Side-chain swaps in an antibody Fv against a bacterial carrier domain-containing protein

Target, a bacterial carrier domain-containing protein: MTNEEITGKVQEIFRDVFQAPELVINPEMTANDVDKWDSLTHLTMIARVEEAFGFRFKLKEMVKMKNVGDMLIIINEKVNA

Starting Fv, with VH and VL each numbered sequentially: VH: QVQLQESGPGLVKPSETLSLTCTVSGFSLSGSSDHWVRQAPGKGLEWLGVILSSGLTAYNTPFTSRLTISVDTSKNQFSLKLSSVTAADTAVYYCARRDHRGNVHWGQGTLVTVSS VL: EIVLTQSPDFQSVTPKEKVTITCRASQSVLRFLHWYQQKPDQSPKLLIKHASELASGIPSRFSGSGSGTDFTLTINSLEAEDAATYYCQQTKSFPHTFGQGTKLEIK

This is the structural model for those sequences.
């Protein structure tokens, strides 16, 4: 699965979960950049990503995630291992 | 119209497990989160934890070893188990559901007393 | 953990006056700060969500403002039924936390 395919799927999840149909994700993006990204919508987004890509985040991975770029790296590692 | 009702024993012995169920009725929109909050007599509100319909949970730090929140979507119920209770766990326990628009619906609360 | 500190702890107020309650967060919660009203022997009721959005069915005399670390709940013309304890809550980060509460009484 290519980085472009991964980014596209994550972007659709973000648009739906954060109610932002025009949102374009980028690697530097954090919760501070997205209007409806709080603790609850974060968990919802994580669940949607896990479902879409068929894996579970480990606790240490979730703690280390600082931005969308970190998440995309983890997804790539999980799906292309 | 969403309605929540807590149920369970009002008296629990020290060292035993406190067990509560919240039954939800009425329309429920997707994307909701289900919460437990408690309030010791004369004190403020204390958030205990949350469960999503996916089964994902988050717990308040002092409770991570004693608290389990679960959901039964077929019965439209979610539950709380708090093990190894002491007198400090005496409180009114509330269940609450936050919907996808950010509205929060509360149960009426149930007093649980921990006493020999 | 994000600590919310309300001020004042208690206020005795006259009907029809303007009342202001503050909530200060120990670190930024952006706009993920909500206000609740709780009357004796009742469950909490959501008043304001996301700092400034009036919850459904709440009278327009209630308003909220602020972002980041400093937030204000305002009651523009106090009514007798507004005597209650008020709590702020943040949902930016887990664990969710409440302020210690502000009790309003009618003179």
């Amino acid at each position: 699965m290519t980085n472009e395919e991964i980014t596209g799927k994550v972007q659709e999840i973000f648009r739906d979960v954060f109610q932002a149909p025009e949102l374009v994700i980028n690697p530097e993006m954090t919760a501070n950049d997205v209007d409806k990204w709080d603790s609850l919508t974060h968990l919802t987004m994580i669940a949607r990503v896990e479902e879409a890509f068929g894996f579970r985040f480990k606790l240490k991975e979730m703690v280390k995630m600082k931005n969308v770029g970190d998440m995309l790296i983890i997804i790539n590692e999980k799906v292309n291992a | 119209q969403v309605q929540l009702q807590e149920s369970g024993p009002g008296l629990v012995k020290p060292s035993e497990t406190l067990s509560l169920t919240c039954t939800v009725s009425g329309f429920s929109l997707s994307g909701s989160s289900d919460h437990w909050v408690r309030q010791a007599p004369g004190k403020g509100l204390e958030w205990l934890g949350v469960i999503l319909s996916s089964g994902l949970t988050a717990y308040n730090t002092p409770f991570t070893s004693r608290l389990t929140i679960s959901v039964d979507t077929s019965k439209n119920q979610f539950s709380l188990k708090l093990s190894s209770v002491t007198a400090a766990d005496t409180a009114v326990y509330y269940c609450a559901r936050r919907d996808h628009r950010g509205n929060v619906h509360w149960g009426q609360g149930t007093l649980v007393t921990v006493s020999s | 953990e994000i600590v919310l500190t309300q001020s004042p702890d208690f206020q005795s107020v006259t009907p029809k006056e303007k009342v202001t309650i503050t909530c200060r967060a120990s670190q930024s919660v952006l706009r993920f700060l909500h206000w609740y009203q709780q009357k004796p022997d009742q469950s909490p009721k959501l008043l304001i969500k996301h700092a400034s959005e009036l919850a459904s069915g709440i009278p327009s005399r209630f308003s909220g403002s602020g972002s980041g670390t400093d937030f204000t709940l305002t009651i523009n013309s106090l009514e007798a039924e507004d005597a209650a304890t008020y709590y702020c809550q943040q949902t930016k980060s887990f664990p969710h936390t409440f302020g210690q509460g502000t009790k309003l009484e009618i003179k």

All structures and binding outcomes described here are computational predictions, and none comes from an assay.

1. VL K92N, in CDR-L3, is predicted to destabilize the complex relative to the starting Fv, which remains the baseline (the best design so far). VL Lys92 forms a backbone-to-backbone hydrogen bond with target Ser39, whereas the Asn candidate cannot be placed reliably on the target. Asn has the same backbone groups, so that bond alone does not explain the loss.

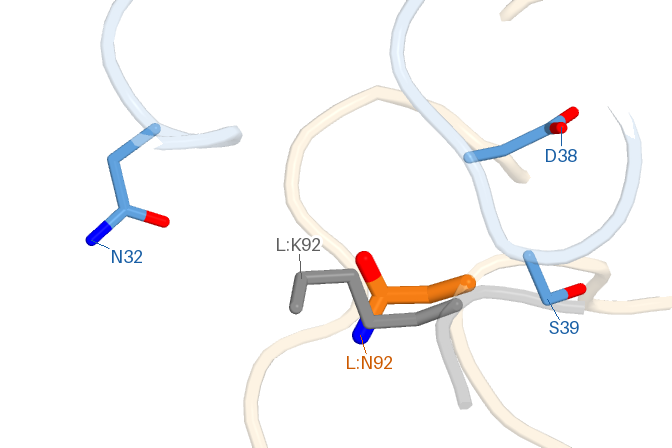
VL K92N, with the old side chain in gray, the new one in orange, and target Asn32, Asp38 and Ser39 in blue. Throughout, dashed lines are the polar contacts of just the one model drawn; the text follows the consensus of the predictions, so the two can differ.

2. VL H96F, also in CDR-L3, is computed to be unfavorable. VL His96 hydrogen-bonds to target Ser39 and rests against target Leu40; with Phe, no dependable binding arrangement emerges. The larger ring may fit poorly in this space.

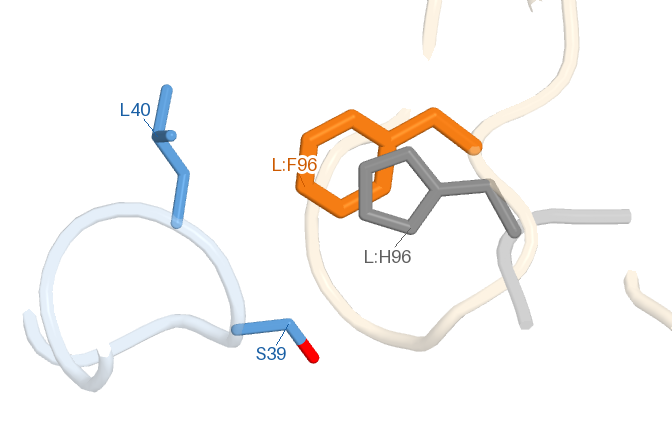
VL H96F beside target Ser39 and Leu40.

3. The CDR-H2 swap VH L52T is predicted to destabilize the complex. VH Leu52 lies against Leu43 and Thr44 on a target helix, and the Thr candidate's placement is uncertain. Thr is shorter and branches at its β carbon, so it plausibly cannot reach the same surface.

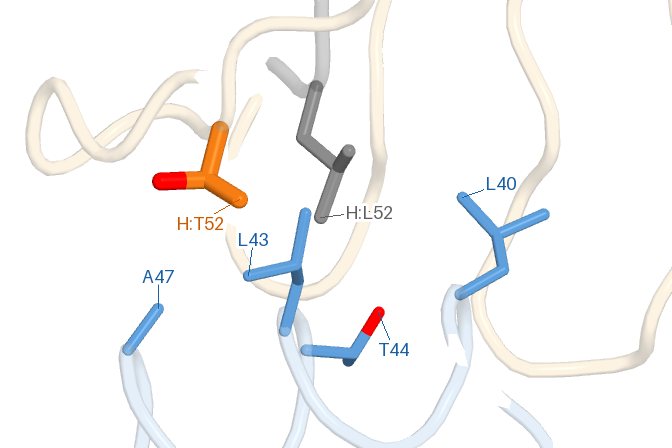
VH L52T with target Leu40, Leu43, Thr44 and Ala47.

4. Farther along CDR-H2, VH L56F is computed to be unfavorable. VH Leu56 covers the small methyl side chain of target Ala47. The Phe candidate yields no trustworthy model of the complex, perhaps because a rigid aromatic ring is harder to accommodate so close to the helix.

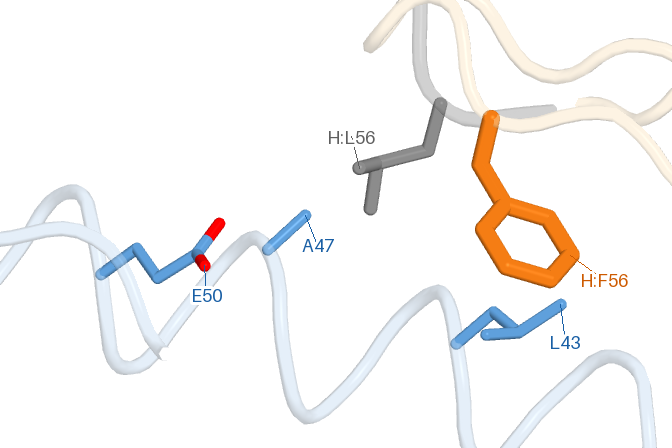
VH L56F near target Leu43, Ala47 and Glu50.

5. VH H100L, in CDR-H3, is predicted to stabilize the complex greatly. VH His100 contributes a hydrogen bond from its backbone to target Gln19. Leu keeps that bond and adds packing against target Val17 and Thr44, which suggests that an aliphatic side chain suits their methyl groups better than a polar ring does. Elsewhere, VL Glu53 gains a salt bridge to target Lys36, and VH Leu52 loses contact with target Thr44. This candidate becomes the baseline.

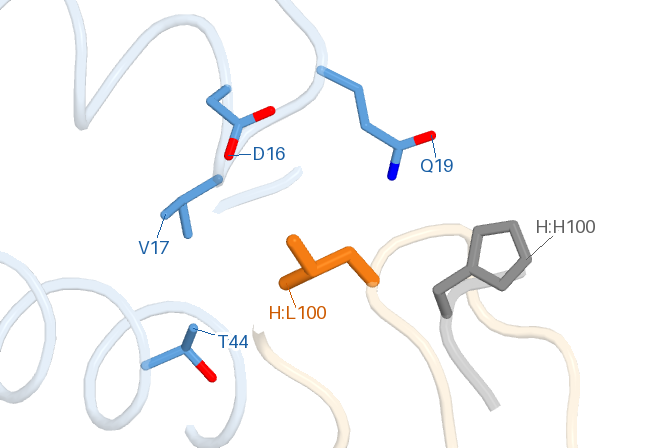
VH H100L among target Asp16, Val17, Gln19 and Thr44.

6. In CDR-L1, VL L30R is computed to be strongly favorable. VL Leu30 only grazes target Asn32. Arg packs against that residue and hydrogen-bonds to the backbone of target Ala31 and Val34. The likely source of the gain is its long side chain, tipped with donors that can reach backbone carbonyls. The swap joins VH H100L in the baseline.

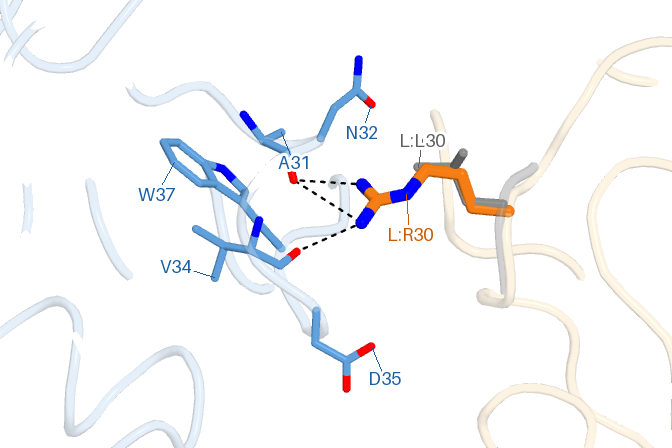
VL L30R with target Ala31, Asn32, Val34, Asp35 and Trp37.

7. VH L52E is predicted to leave the stability of the complex about the same. Glu packs against target Leu43 as Leu does, possibly because its methylene groups supply enough reach without the β branch of Thr. VH Gly31 gains a backbone hydrogen bond to target Thr44 and VH Leu56 picks up target Ile46, while VL Phe94 loses target Leu43. These changes may offset one another, and the baseline keeps Leu.

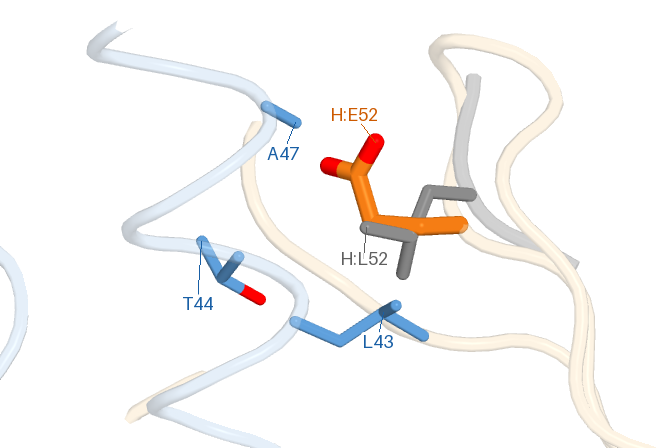
VH L52E beside target Leu43, Thr44 and Ala47.

8. VH L100I is predicted to destabilize the complex. In the baseline, VH Leu100 nestles against target Val17 and Thr44. Ile makes a backbone hydrogen bond to target Gln19 but lacks that packing. Because the two side chains are isomers, the difference points to shape rather than hydrophobicity, and Leu stays.

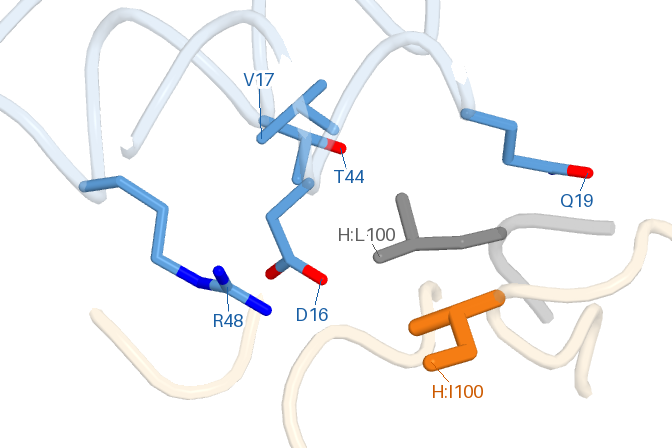
VH L100I with target Asp16, Val17, Gln19, Thr44 and Arg48.

9. VH S54Y, in CDR-H2, is computed to be strongly unfavorable. VH Ser54 makes only glancing contact with target Ala47 and Arg56. Tyr packs against target Ala47 and Glu51, hydrogen-bonds to that glutamate, and bonds through its backbone to target Arg56. Meanwhile, VL Arg30 loses its packing against target Asn32. The contacts do not account for so large a penalty, and they show that a better-connected residue need not improve the prediction.

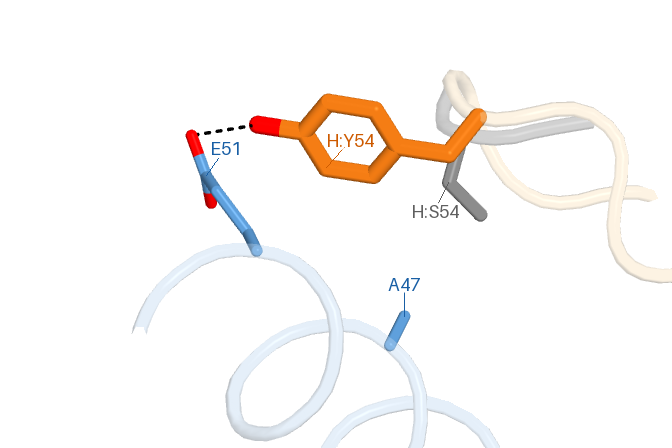
VH S54Y next to target Ala47 and Glu51.

10. The CDR-H2 swap VH T57I is computed to be roughly neutral. VH Thr57 just brushes target Leu43, and Ile has no persistent contact with the target. The position seems too peripheral for this exchange to matter, and the baseline is unchanged.

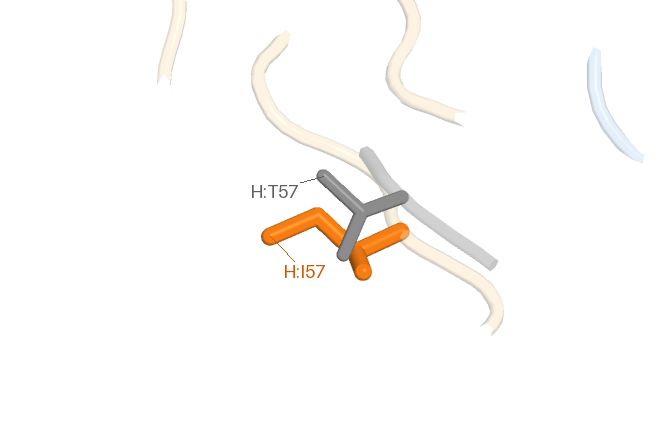
VH T57I, with no target residue near enough to be drawn.

11. In CDR-H1, VH S33D is predicted to destabilize the complex. Both Ser and Asp sit against target Leu40, but with Asp, VH Leu100 loses target Val17 and Thr44, and VL Phe32 loses target Asp35. A charge beside a hydrophobic side chain is probably costly and may shift the surrounding interface.

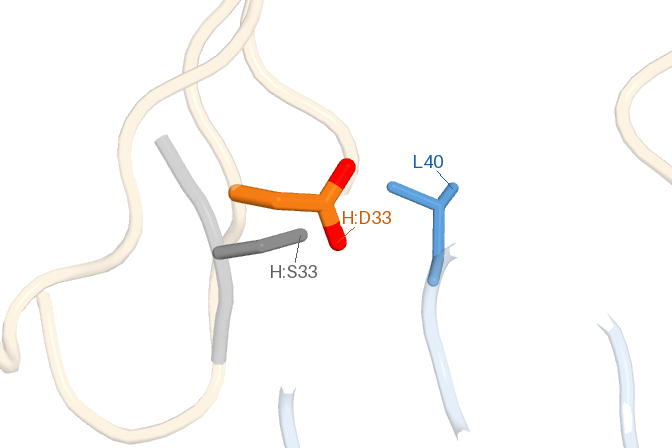
VH S33D beside target Leu40.

12. VL T91L, in CDR-L3, is predicted to destabilize the complex severely. VL Thr91 hydrogen-bonds to target Asp38 and uses its backbone to bond with target Ser39. With Leu, the Fv has no well-defined position on the target. Leu removes the hydroxyl and adds bulk, and either change could disrupt this polar network.

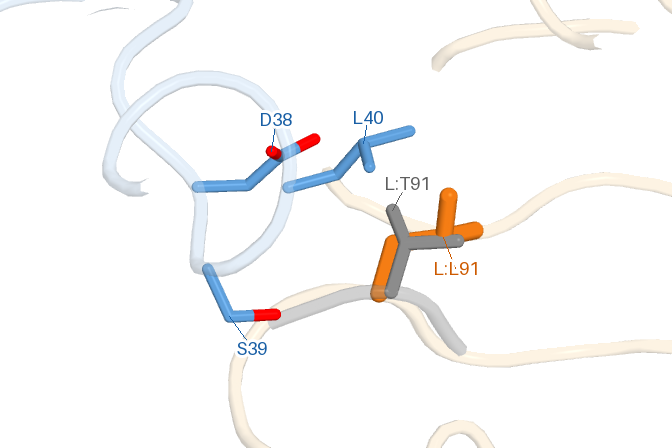
VL T91L with target Asp38, Ser39 and Leu40.

13. VH S33E is computed to be highly unfavorable. Where VH Ser33 fits against target Leu40, Glu leaves the binding geometry unresolved. Taken with the Asp candidate, this suggests that the site tolerates negative charge poorly, especially on a longer side chain.

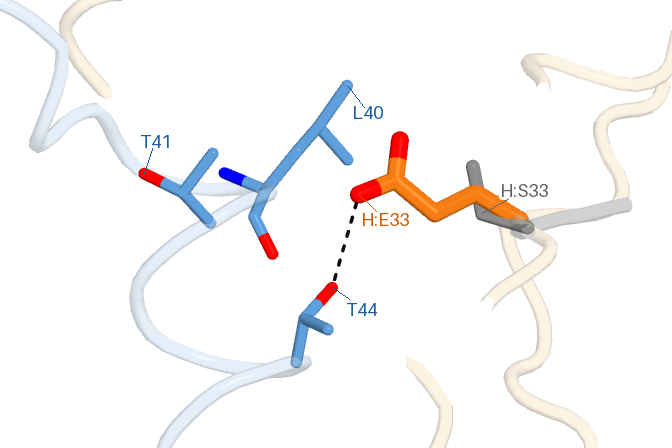
VH S33E near target Leu40, Thr41 and Thr44.

14. VL T91S is predicted to make little difference to the complex. Ser preserves the hydrogen bond to target Asp38 and the backbone bonding to target Ser39. In light of the Leu candidate, a small side chain with a hydroxyl appears to be what matters, while the methyl group of Thr is dispensable. The baseline retains Thr.

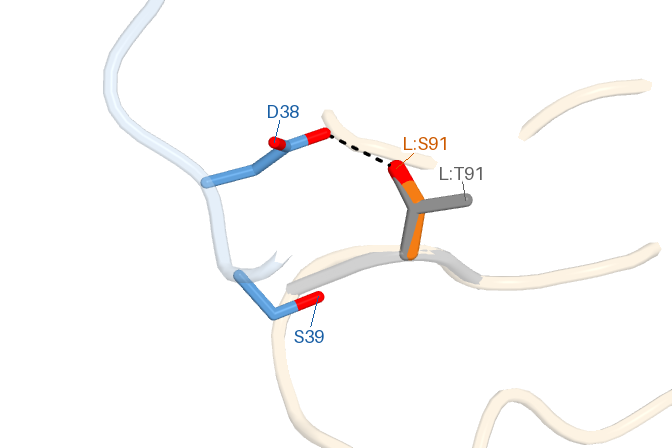
VL T91S beside target Asp38 and Ser39.

15. VL H96L is predicted to stabilize the complex. Leu gives up the hydrogen bond from VL His96 to target Ser39 but stays against target Leu40, which VL Thr91 now contacts as well. A more hydrophobic setting for that target leucine apparently outweighs the lost bond. Since Phe is unfavorable here, the smaller, nonaromatic shape of Leu probably matters too. The swap is carried into the baseline.

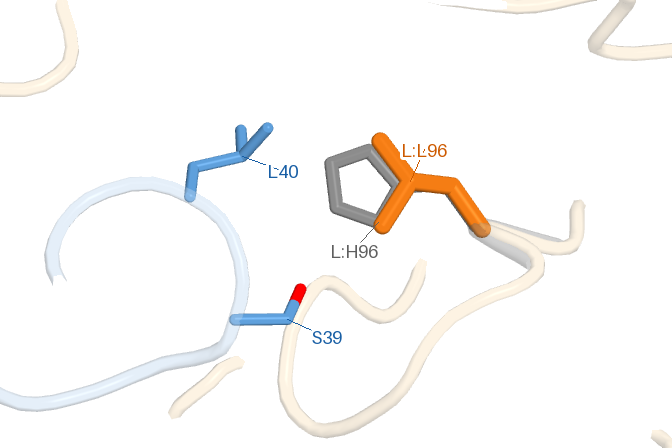
VL H96L with target Ser39 and Leu40.

16. In CDR-L3, VL F94Y is computed to be unfavorable. VL Phe94 spans target Ser39, Leu40 and Leu43. Tyr adds a hydrogen bond to the backbone of target Ser39 but no longer packs against target Leu43. Satisfying the hydroxyl may draw the ring away from useful nonpolar contact, and Phe is kept.

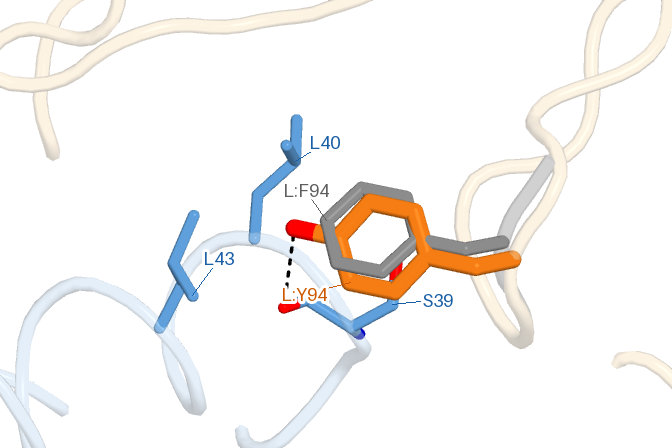
VL F94Y alongside target Ser39, Leu40 and Leu43.

17. VL R30T is predicted to destabilize the complex. VL Arg30 bonds to the backbone of target Ala31 and Val34 and lies against target Asn32, whereas Thr makes no lasting contact. Although Thr can donate a hydrogen bond, it is presumably too short to deliver one here. Arg remains.

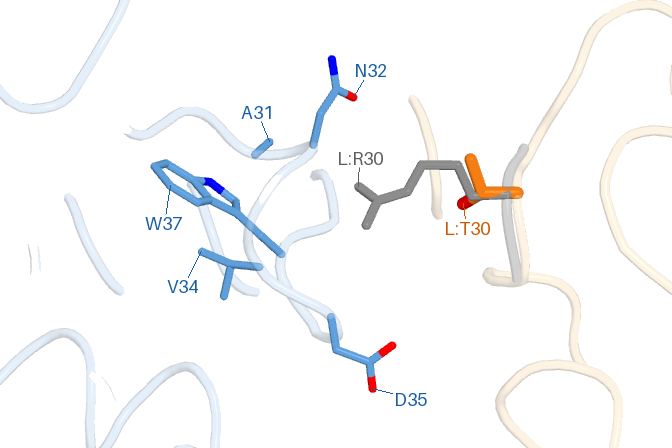
VL R30T with target Ala31, Asn32, Val34, Asp35 and Trp37.

The best candidate overall is VH H100L + VL L30R + VL H96L, which is predicted to form a much more stable complex than the starting Fv and has a confidently modelled interface.

Its sequence is: VH: QVQLQESGPGLVKPSETLSLTCTVSGFSLSGSSDHWVRQAPGKGLEWLGVILSSGLTAYNTPFTSRLTISVDTSKNQFSLKLSSVTAADTAVYYCARRDLRGNVHWGQGTLVTVSS VL: EIVLTQSPDFQSVTPKEKVTITCRASQSVRRFLHWYQQKPDQSPKLLIKHASELASGIPSRFSGSGSGTDFTLTINSLEAEDAATYYCQQTKSFPLTFGQGTKLEIK

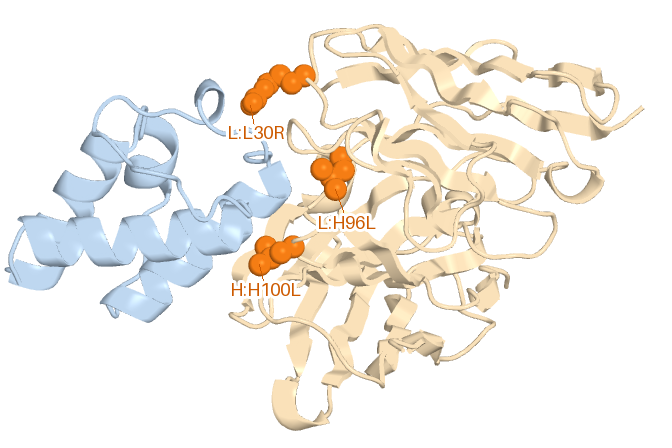
The final complex, with the target in pale blue, the Fv in pale orange, and the side chains changed by VH H100L + VL L30R + VL H96L as orange spheres.

The predictions favor a binder that gives the target's helical face closely fitted, largely nonpolar cover. Target Leu40 is central, surrounded by VH His35 and Arg98 and by VL Thr91, Phe94 and Leu96. VH Leu52 and Leu56 together extend the cover over target Leu43, Ile46 and Ala47, while VH Leu100 meets target Val17 and Thr44. Among the residues tried, Leu is preferred at VH 56, VH 100 and VL 96, and Phe at VL 94. VH 52 accepts Leu or Glu, so it seems to need reach more than hydrophobicity.

Around this core, the predictions favor polar groups of suitable length: a long Arg at VL 30 for the backbone of target Ala31 and Val34, and a small Thr or Ser at VL 91 for target Asp38 and Ser39. In the final model, VL Lys92 also bonds to target Ser39 through its backbone, and VL Phe32 lies across the target loop from Asp35 to Asp38. VL His50 and Glu53 engage target Lys36, and VH Ser30 hydrogen-bonds to target Arg48.

The predictions disfavor acidic residues at VH 33, the β-branched replacements tried at VH 52, VH 100 and VL 30, and Asn at VL 92. They also disfavor the extra bulk of Tyr at VH 54 or VL 94, Phe at VH 56 or VL 96, and Leu at VL 91, even where the larger side chain brings a new hydrogen bond.